Nanobody variants against an ANTAR domain-containing protein

The target, from Rhodococcus sp. NBC_00297: MSQHQPADSPDDTKQAARLRSALDHRRIEAMAVGIVMVIDDVGILEATARIAADAQRQGMDIHALAATICHTRIYP

The starting nanobody, numbered sequentially along its chain: QVQLVESGGGLVQAGGSLRLSCAASGFTFSSYPMHWYRQAPGKEREWVAAIILDDDDTHYADSVKGRFTISRDNAKNTVYLQMNSLKPEDTAVYYCNVIVLERRGRGPNYWGQGTQVTVSS

Co-folded model of the target and the binder:
């Protein structure tokens, strides 16, 4: 039998889902940075700048660019 | 060798619809994200939409959200752009695009020849 303040707390579940989605977006972007670091032989700051500049130049959502980088199988 | 061939462009009145196709060959189509770009006269080429490999993940430029839909048919090696509620501002040559690995490292961007879309008022 559940106590008061019911076990199904929709706000906690929604907050966890938002946090998980934000972490997934950051993970994909971090993976894209790592790939660019290896492929272009540059450090993290330059790789990050290159991705941002490419997204801006193309008018592309930066997450879409990062996902594209991760899924092209650019692998050292 | 990679080839991308766009078709389906034409002349249409504002408010109308067109469906563009891009037939792809020379690479493992199902393994790569596909993109649409467009270039209007006197303007830089601008990104329009992308479709990512898994779960039909799609992305759109703000100017086309709600009006354009990108899709793919991996059995036919074809990506589509359904364009609804067309506006004169959508007048452009439309290109499909893919990045394909040829060796270890970043592969080149491949572009089709483009298909003209003209939207009259």
């Amino acid at each position: 039998m559940s106590q008061h303040q019911p076990a199904d707390s929709p706000d906690d579940t929604k907050q966890a889902a938002r946090l998980r989605s934000a972490l997934d977006h950051r993970r994909i972007e971090a993976m894209a940075v790592g790939i660019v670091m290896v492929i272009d032989d540059v450090g993290i700051l330059e790789a990050t700048a290159r991705i941002a500049a490419d997204a801006q130049r193309q008018g592309m959502d930066i997450h879409a660019l990062a996902a594209t980088i991760c899924h092209t199988r650019i692998y050292p | 060798q990679v080839q991308l061939v766009e078709s389906g462009g034409g002349l249409v009145q504002a408010g109308g619809s067109l469906r563009l196709s891009c037939a792809a060959s020379g690479f493992t189509f199902s393994s790569y994200p596909m993109h649409w770009y467009r270039q209007a006269p006197g303007k830089e080429r601008e990104w329009v939409a992308a479709i990512i490999l898994d779960d039909d993940d799609t992305h759109y430029a703000d100017s086309v959200k709600g009006r354009f839909t990108i899709s793919r048919d991996n059995a036919k090696n074809t990506v589509y752009l359904q364009m609804n509620s067309l506006k004169p501002e959508d007048t452009a040559v439309y290109y499909c695009n893919v990045i394909v690995l040829e060796r270890r490292g970043r592969g080149p961007n491949y572009w089709g020849q483009g298909t003209q879309v003209t939207v009259s008022s």

All structures and outcomes here are computed predictions, untested by experiment.

1. Is the p.Ser31Arg/p.Tyr32Lys/p.Ile52Gly/p.Leu53Gly variant expected to keep, gain or lose binding? It is predicted to lose binding. The replacements add positive charge to CDR1 and strip two hydrophobic side chains from CDR2. Neither the variant nor the parent sequence docks convincingly, so contacts cannot explain the loss.

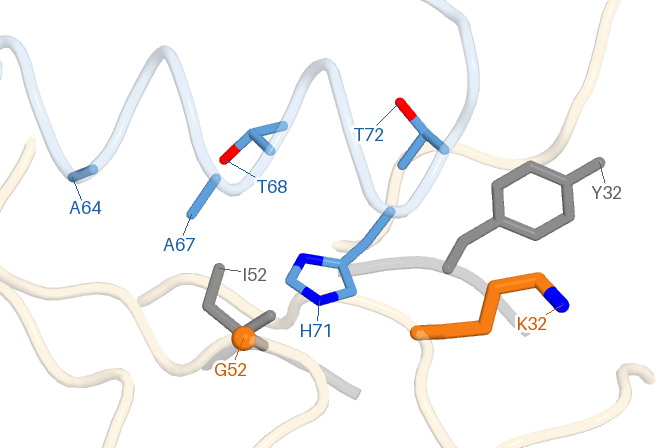
Binder replacements p.Ile52Gly/p.Tyr32Lys with target Ala67, His71 and Thr72; old side chains are gray, new ones orange and target residues blue. Only one of the repeated predictions is pictured each time, with dashes for its possible hydrogen bonds; the discussion ignores those that don't recur across predictions.

2. What is the likely effect of p.Tyr32Lys/p.Leu53Phe/p.Asp54Glu/p.Arg104Tyr? No real change in predicted binding. The nanobody's Lys32 grazes target Thr72, while the other new residues find no lasting partner. The starting design remains the parent sequence.

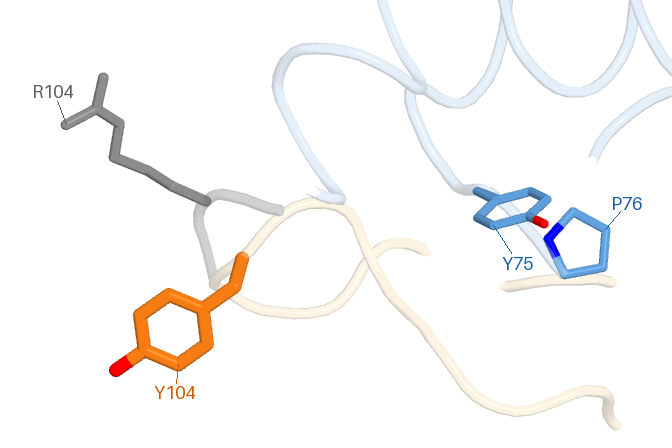
Binder replacement p.Arg104Tyr with target Tyr75 and Pro76.

3. Suppose p.Ala50Thr/p.Leu53Asp/p.Leu101Trp/p.Arg104Lys is introduced. What happens to binding? It is predicted to improve, and a defined pose emerges. In CDR2, Thr50 rests against target Ala64 and Asp53 brushes target His71. In CDR3, Trp101 lies on target Ile69 and Thr72, hydrogen bonding to the latter, while Lys104 makes no stable contact. Covering this helical surface may anchor the nanobody. All four replacements pass into the new parent sequence.

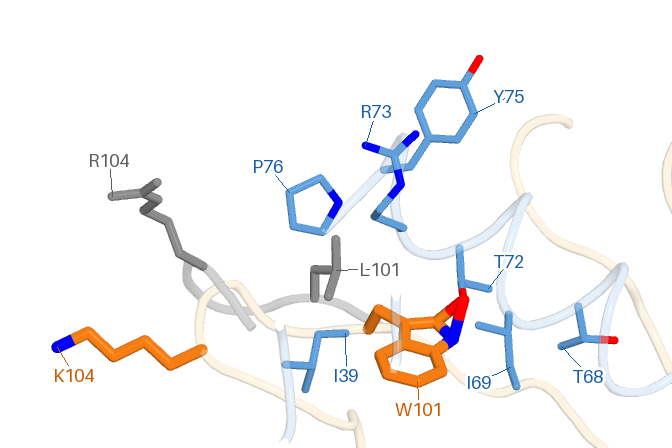
Binder replacements p.Leu101Trp/p.Arg104Lys with target Ile69, Thr72 and Arg73.

4. Suppose someone swaps in p.Ser31Gly/p.Pro33Glu/p.His35Trp. Is that an upgrade? No, a large predicted downgrade, with no reliable pose. In the parent's CDR1, Ser31 makes a backbone hydrogen bond to target His71, Pro33 sits against target Thr68 and His71, and His35 also meets that threonine. Added charge and bulk may fit poorly so close to the helix.

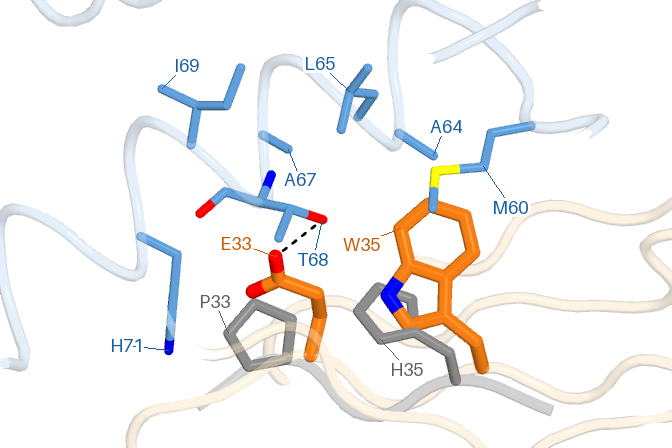
Binder replacements p.Pro33Glu/p.His35Trp with target Met60, Thr68 and His71.

5. If p.Ser31Ala/p.Ile52Met/p.Trp101Val/p.Glu102Ile is made, does binding suffer? Yes, predicted binding suffers and the pose becomes uncertain. The parent's Ile52 lies against target Ala67 and His71, where flexible methionine may sit less snugly. Valine at 101 cannot supply tryptophan's side-chain hydrogen bond, but no single replacement can be blamed.

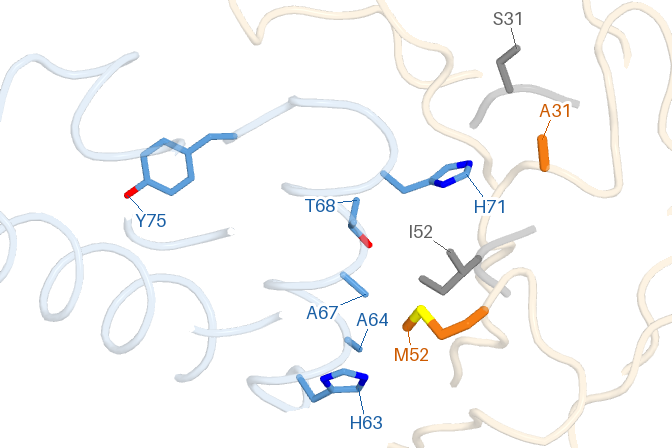
Binder replacements p.Ile52Met/p.Ser31Ala with target Ala67, Thr68 and His71.

6. Is p.Ile52Tyr/p.Ile99Leu/p.Glu102Met expected to keep, gain or lose binding? It is predicted to lose heavily, with no convincing pose. In the parent's CDR3, Ile99 only skims target Thr72 and Glu102 has no regular partner. Suspicion therefore falls on Tyr52, whose ring may not fit where isoleucine meets target Ala67 and His71.

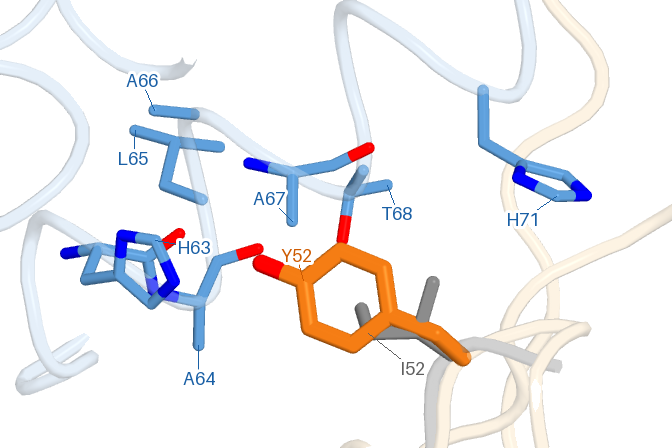
Binder replacement p.Ile52Tyr, laid onto the parent's pose, with target Ala67 and His71.

7. What is the likely effect of p.Ser31Asn/p.Asp56Gly/p.Trp101Glu? A large gain in predicted binding. The nanobody's Glu101 lies against target Ile74, giving up tryptophan's contacts with target Ile69 and Thr72. Asn31 only brushes target His71, and position 56 still has no steady contact. Elsewhere, binder Ile52 gains target Thr68, and binder Gly105 and Arg106 hydrogen bond to the backbone of target Tyr75. Removing the bulky ring may let CDR3 settle along the target's C-terminal loop, though that replacement is not tested alone. This variant becomes the parent sequence.

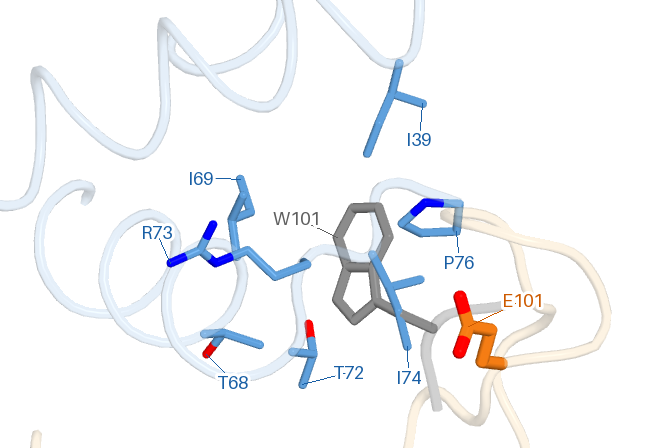
Binder replacement p.Trp101Glu with target Ile69, Thr72 and Ile74.

8. Suppose p.Asn31Ser/p.Ile99Pro/p.Gly107Val is introduced. What happens to binding? It is expected to weaken sharply. Binder position 31 still grazes target His71, but Pro99 abandons isoleucine's contact with target Pro76, and Val107 loses glycine's light touch on the target's loop. Both hydrogen bonds to target Tyr75 disappear, suggesting that these more restrictive residues reshape CDR3.

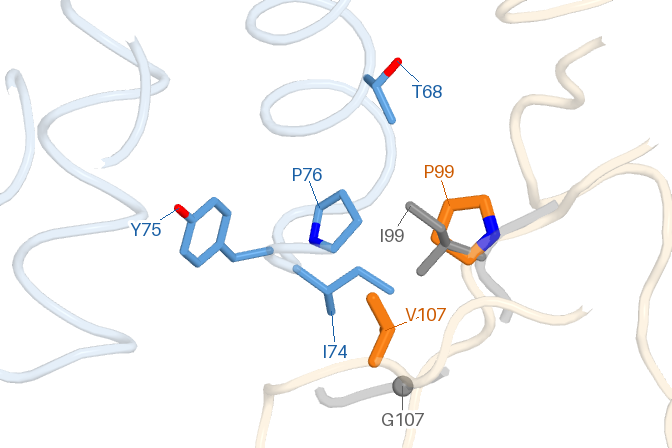
Binder replacements p.Ile99Pro/p.Gly107Val with target Thr68, Tyr75 and Pro76.

9. Suppose someone swaps in p.Asn31Lys/p.Asp55Ile/p.Arg103Gly. Is that an upgrade? Yes, a predicted upgrade, although the new residues contribute little contact: Lys31 skims target His71 and Thr72, Gly103 grazes target Ile74, and Ile55 has no stable partner. The benefit may be indirect. Binder His35 gains target Met60, binder Lys104 gains target Arg73, and framework Tyr37 moves its hydrogen bond to the backbone of target Gln58. Meanwhile binder Trp47 loses its backbone bond to that glutamine, and binder Arg106 leaves target Ile39. All three replacements enter the parent sequence.

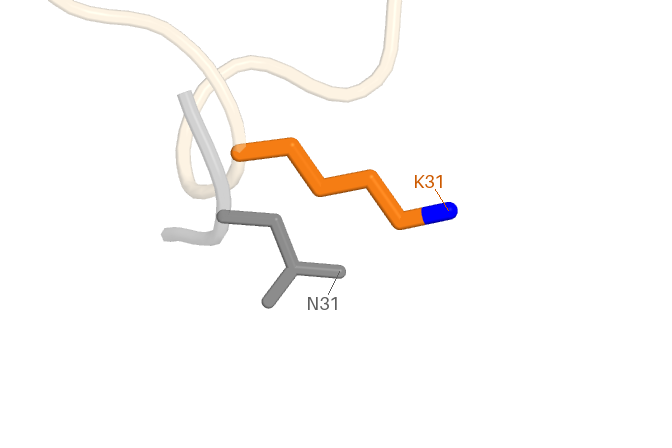
Binder replacement p.Asn31Lys, with no target residue near enough to draw.

10. If p.Lys31Arg/p.Thr50Ala/p.Lys104Arg/p.Gly107Val is made, does binding suffer? Yes, predicted binding suffers badly. The nanobody's Ala50 loses threonine's light contacts with target Ala64 and Thr68. Arg104 merely brushes target Arg73, whereas lysine lies against both it and target Ile39. Binder Tyr37 also stops packing against target Gln58. Val107 keeps the backbone bond to target Tyr75, so that bond alone appears insufficient.

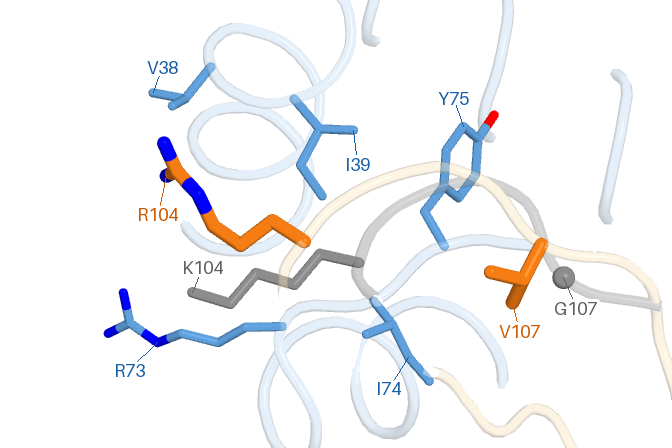
Binder replacements p.Lys104Arg/p.Gly107Val with target Ile39, Arg73 and Tyr75.

11. Is p.Tyr32Trp/p.Gly105Ala/p.Gly107Asp expected to keep, gain or lose binding? A large loss is predicted. The nanobody's Trp32 covers target Thr72 and Ile74 better than tyrosine does. However, Gly105's backbone bonds to target Arg73 and Tyr75 vanish, as does Gly107's to the same tyrosine, and neighboring CDR3 contacts loosen. Glycine may allow a close approach that side chains hinder.

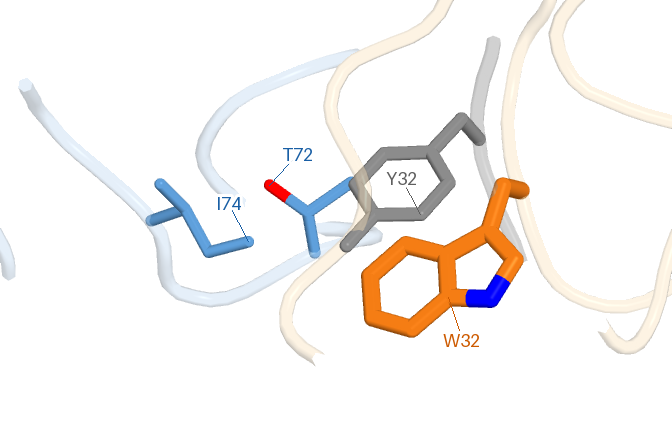
Binder replacement p.Tyr32Trp with target Thr72 and Ile74.

12. What is the likely effect of p.Pro33Ala/p.Ile99Phe/p.Gly105Leu/p.Gly107Thr? A steep drop in predicted binding. The nanobody's Phe99 reaches target Gln58, Met60 and Thr68 as well as Pro76, and Thr107 meets target Ile74. But Ala33 loses proline's contacts with target His71 and Thr72, and the backbone bonds of both glycines are gone. Extra packing apparently cannot compensate.

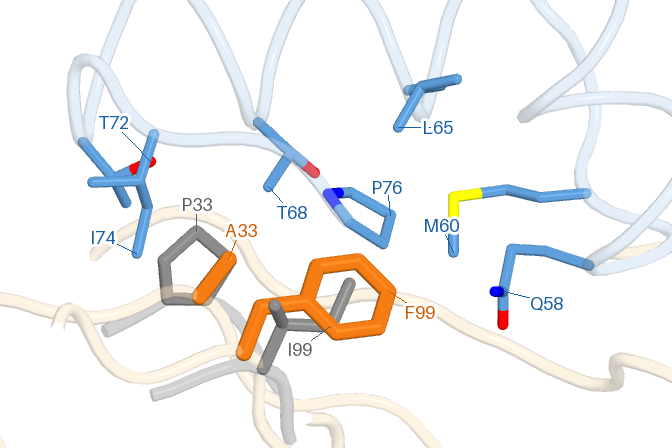
Binder replacements p.Ile99Phe/p.Pro33Ala with target Met60, Thr68 and Pro76.

13. Suppose p.Lys31Tyr/p.His59Phe/p.Gly103Val is introduced. What happens to binding? It is predicted to weaken. The nanobody's Tyr31 hydrogen bonds with target His71 and Thr72, Phe59 extends from target Ala64 to His63 and Ala67, and Arg106 gains a salt bridge to target Asp40. Against this, Val103 loses touch with target Ile74, His35 leaves target Met60, and Tyr37 loses its packing and backbone bond with target Gln58, though a different hydrogen bond forms. These losses may outweigh the gains.

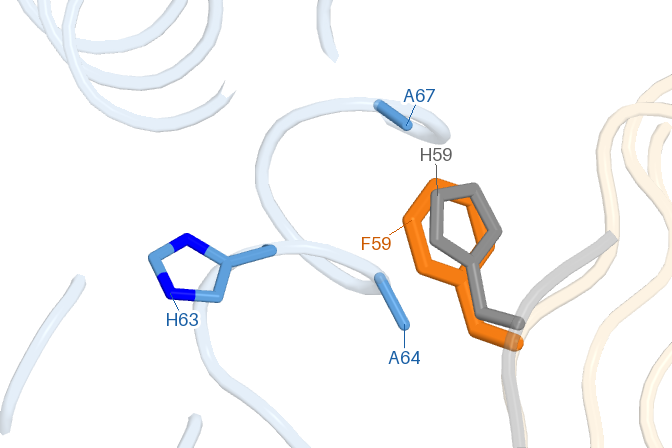
Binder replacement p.His59Phe with target His63, Ala64 and Ala67.

14. Suppose someone swaps in p.Lys31Gln/p.His35Ile/p.Arg106Lys/p.Gly107Phe. Is that an upgrade? No, a severe predicted downgrade, without a dependable pose. The parent's Arg106 forms a salt bridge with target Asp54, lies against target Tyr75 and hydrogen bonds to the backbone of target Pro76. Lysine keeps the charge but lacks the flat, multiply bonding guanidinium group. Losing binder His35 and Gly107 could matter as much.

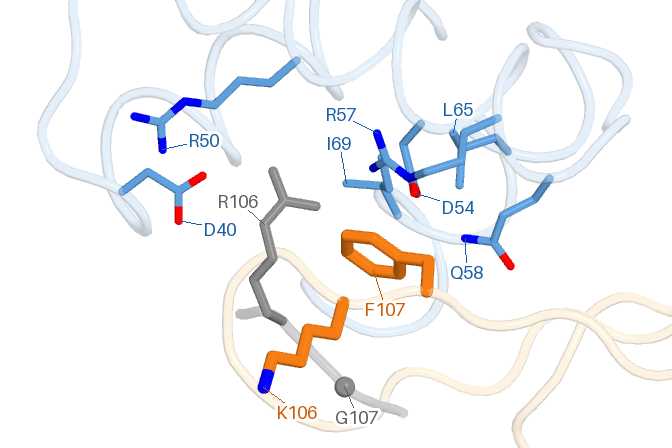
Binder replacements p.Arg106Lys/p.Gly107Phe with target Asp54, Arg57 and Gln58.

15. If p.Thr50Asn/p.Asn97His/p.Asn109Ser is made, does binding suffer? Yes, greatly, according to the prediction. The nanobody's Asn50 touches the helix only lightly, like threonine, and Ser109 retains the hydrogen bond to target Gln58. His97 presses on target Met60, where asparagine only grazes target Gln58. The larger ring may displace its neighbors: binder His35 shifts from that methionine to target Ala64 and Thr68, and binder Tyr37 lets go of the glutamine.

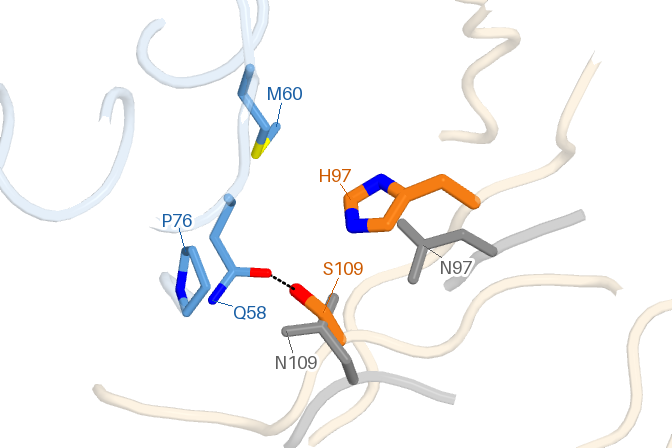
Binder replacements p.Asn109Ser/p.Asn97His with target Gln58, Met60 and Pro76.

16. Is p.His35Gly/p.Lys104Glu/p.Gly107Phe expected to keep, gain or lose binding? A major loss is predicted, and no clear pose survives. Glutamate at binder position 104 could relieve lysine's repulsion with target Arg73, but any benefit is hidden. Gly35 has no side chain to meet target Met60, and Phe107 puts a ring where glycine pairs with the backbone of target Tyr75.

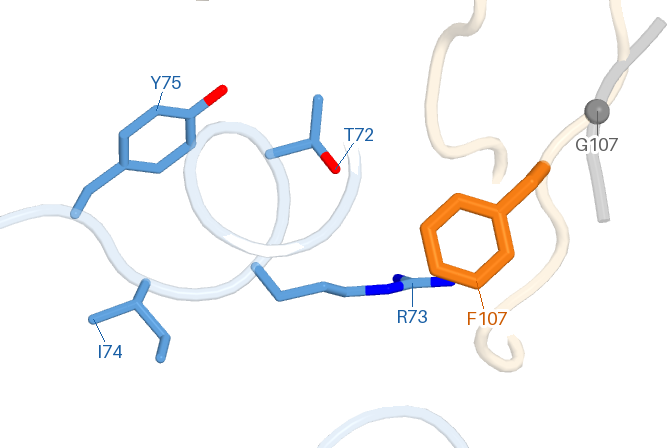
Binder replacement p.Gly107Phe with target Arg73, Ile74 and Tyr75.

The best design overall is variant 9, which has a confidently modelled interface and is predicted to bind far better than the start: QVQLVESGGGLVQAGGSLRLSCAASGFTFSKYPMHWYRQAPGKEREWVATIIDDIGDTHYADSVKGRFTISRDNAKNTVYLQMNSLKPEDTAVYYCNVIVEEGKGRGPNYWGQGTQVTVSS

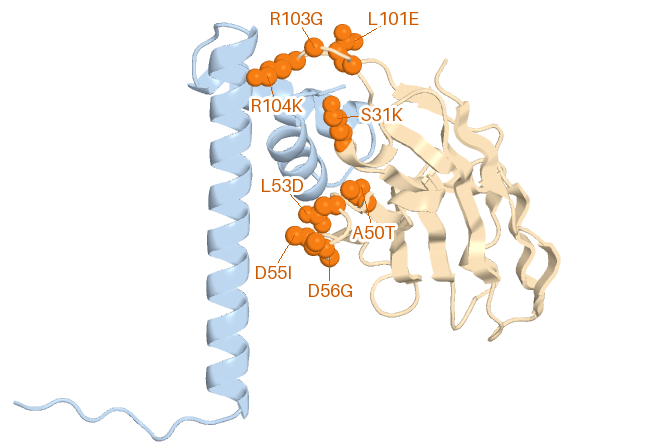
The final complex, with the target pale blue, the binder pale orange and side chains that differ from the start as orange spheres.

The predictions favor a CDR3 that follows the target's C-terminal loop. Binder Gly105 and Gly107 pair with its backbone, Ile99 and Glu101 rest on target Pro76 and Ile74, Lys104 lies against target Ile39 and Arg73, and Arg106 supplies positive charge for target Asp54. Along the target's helix from Ala64 to Thr72, they favor compact, nonpolar Pro33 and Ile52 in the binder. Binder His35 and Trp47 cover target Met60, His59 meets target Ala64, and polar Tyr37 and Asn109 hydrogen bond with target Gln58.

Because replacements always come in groups, individual preferences remain inferences. The predictions argue against side chains at binder positions 105 and 107, against replacing Pro33, His35, Ile52 or Ile99, and against added bulk that gains local contacts while disturbing those with target Gln58, Met60 and Tyr75.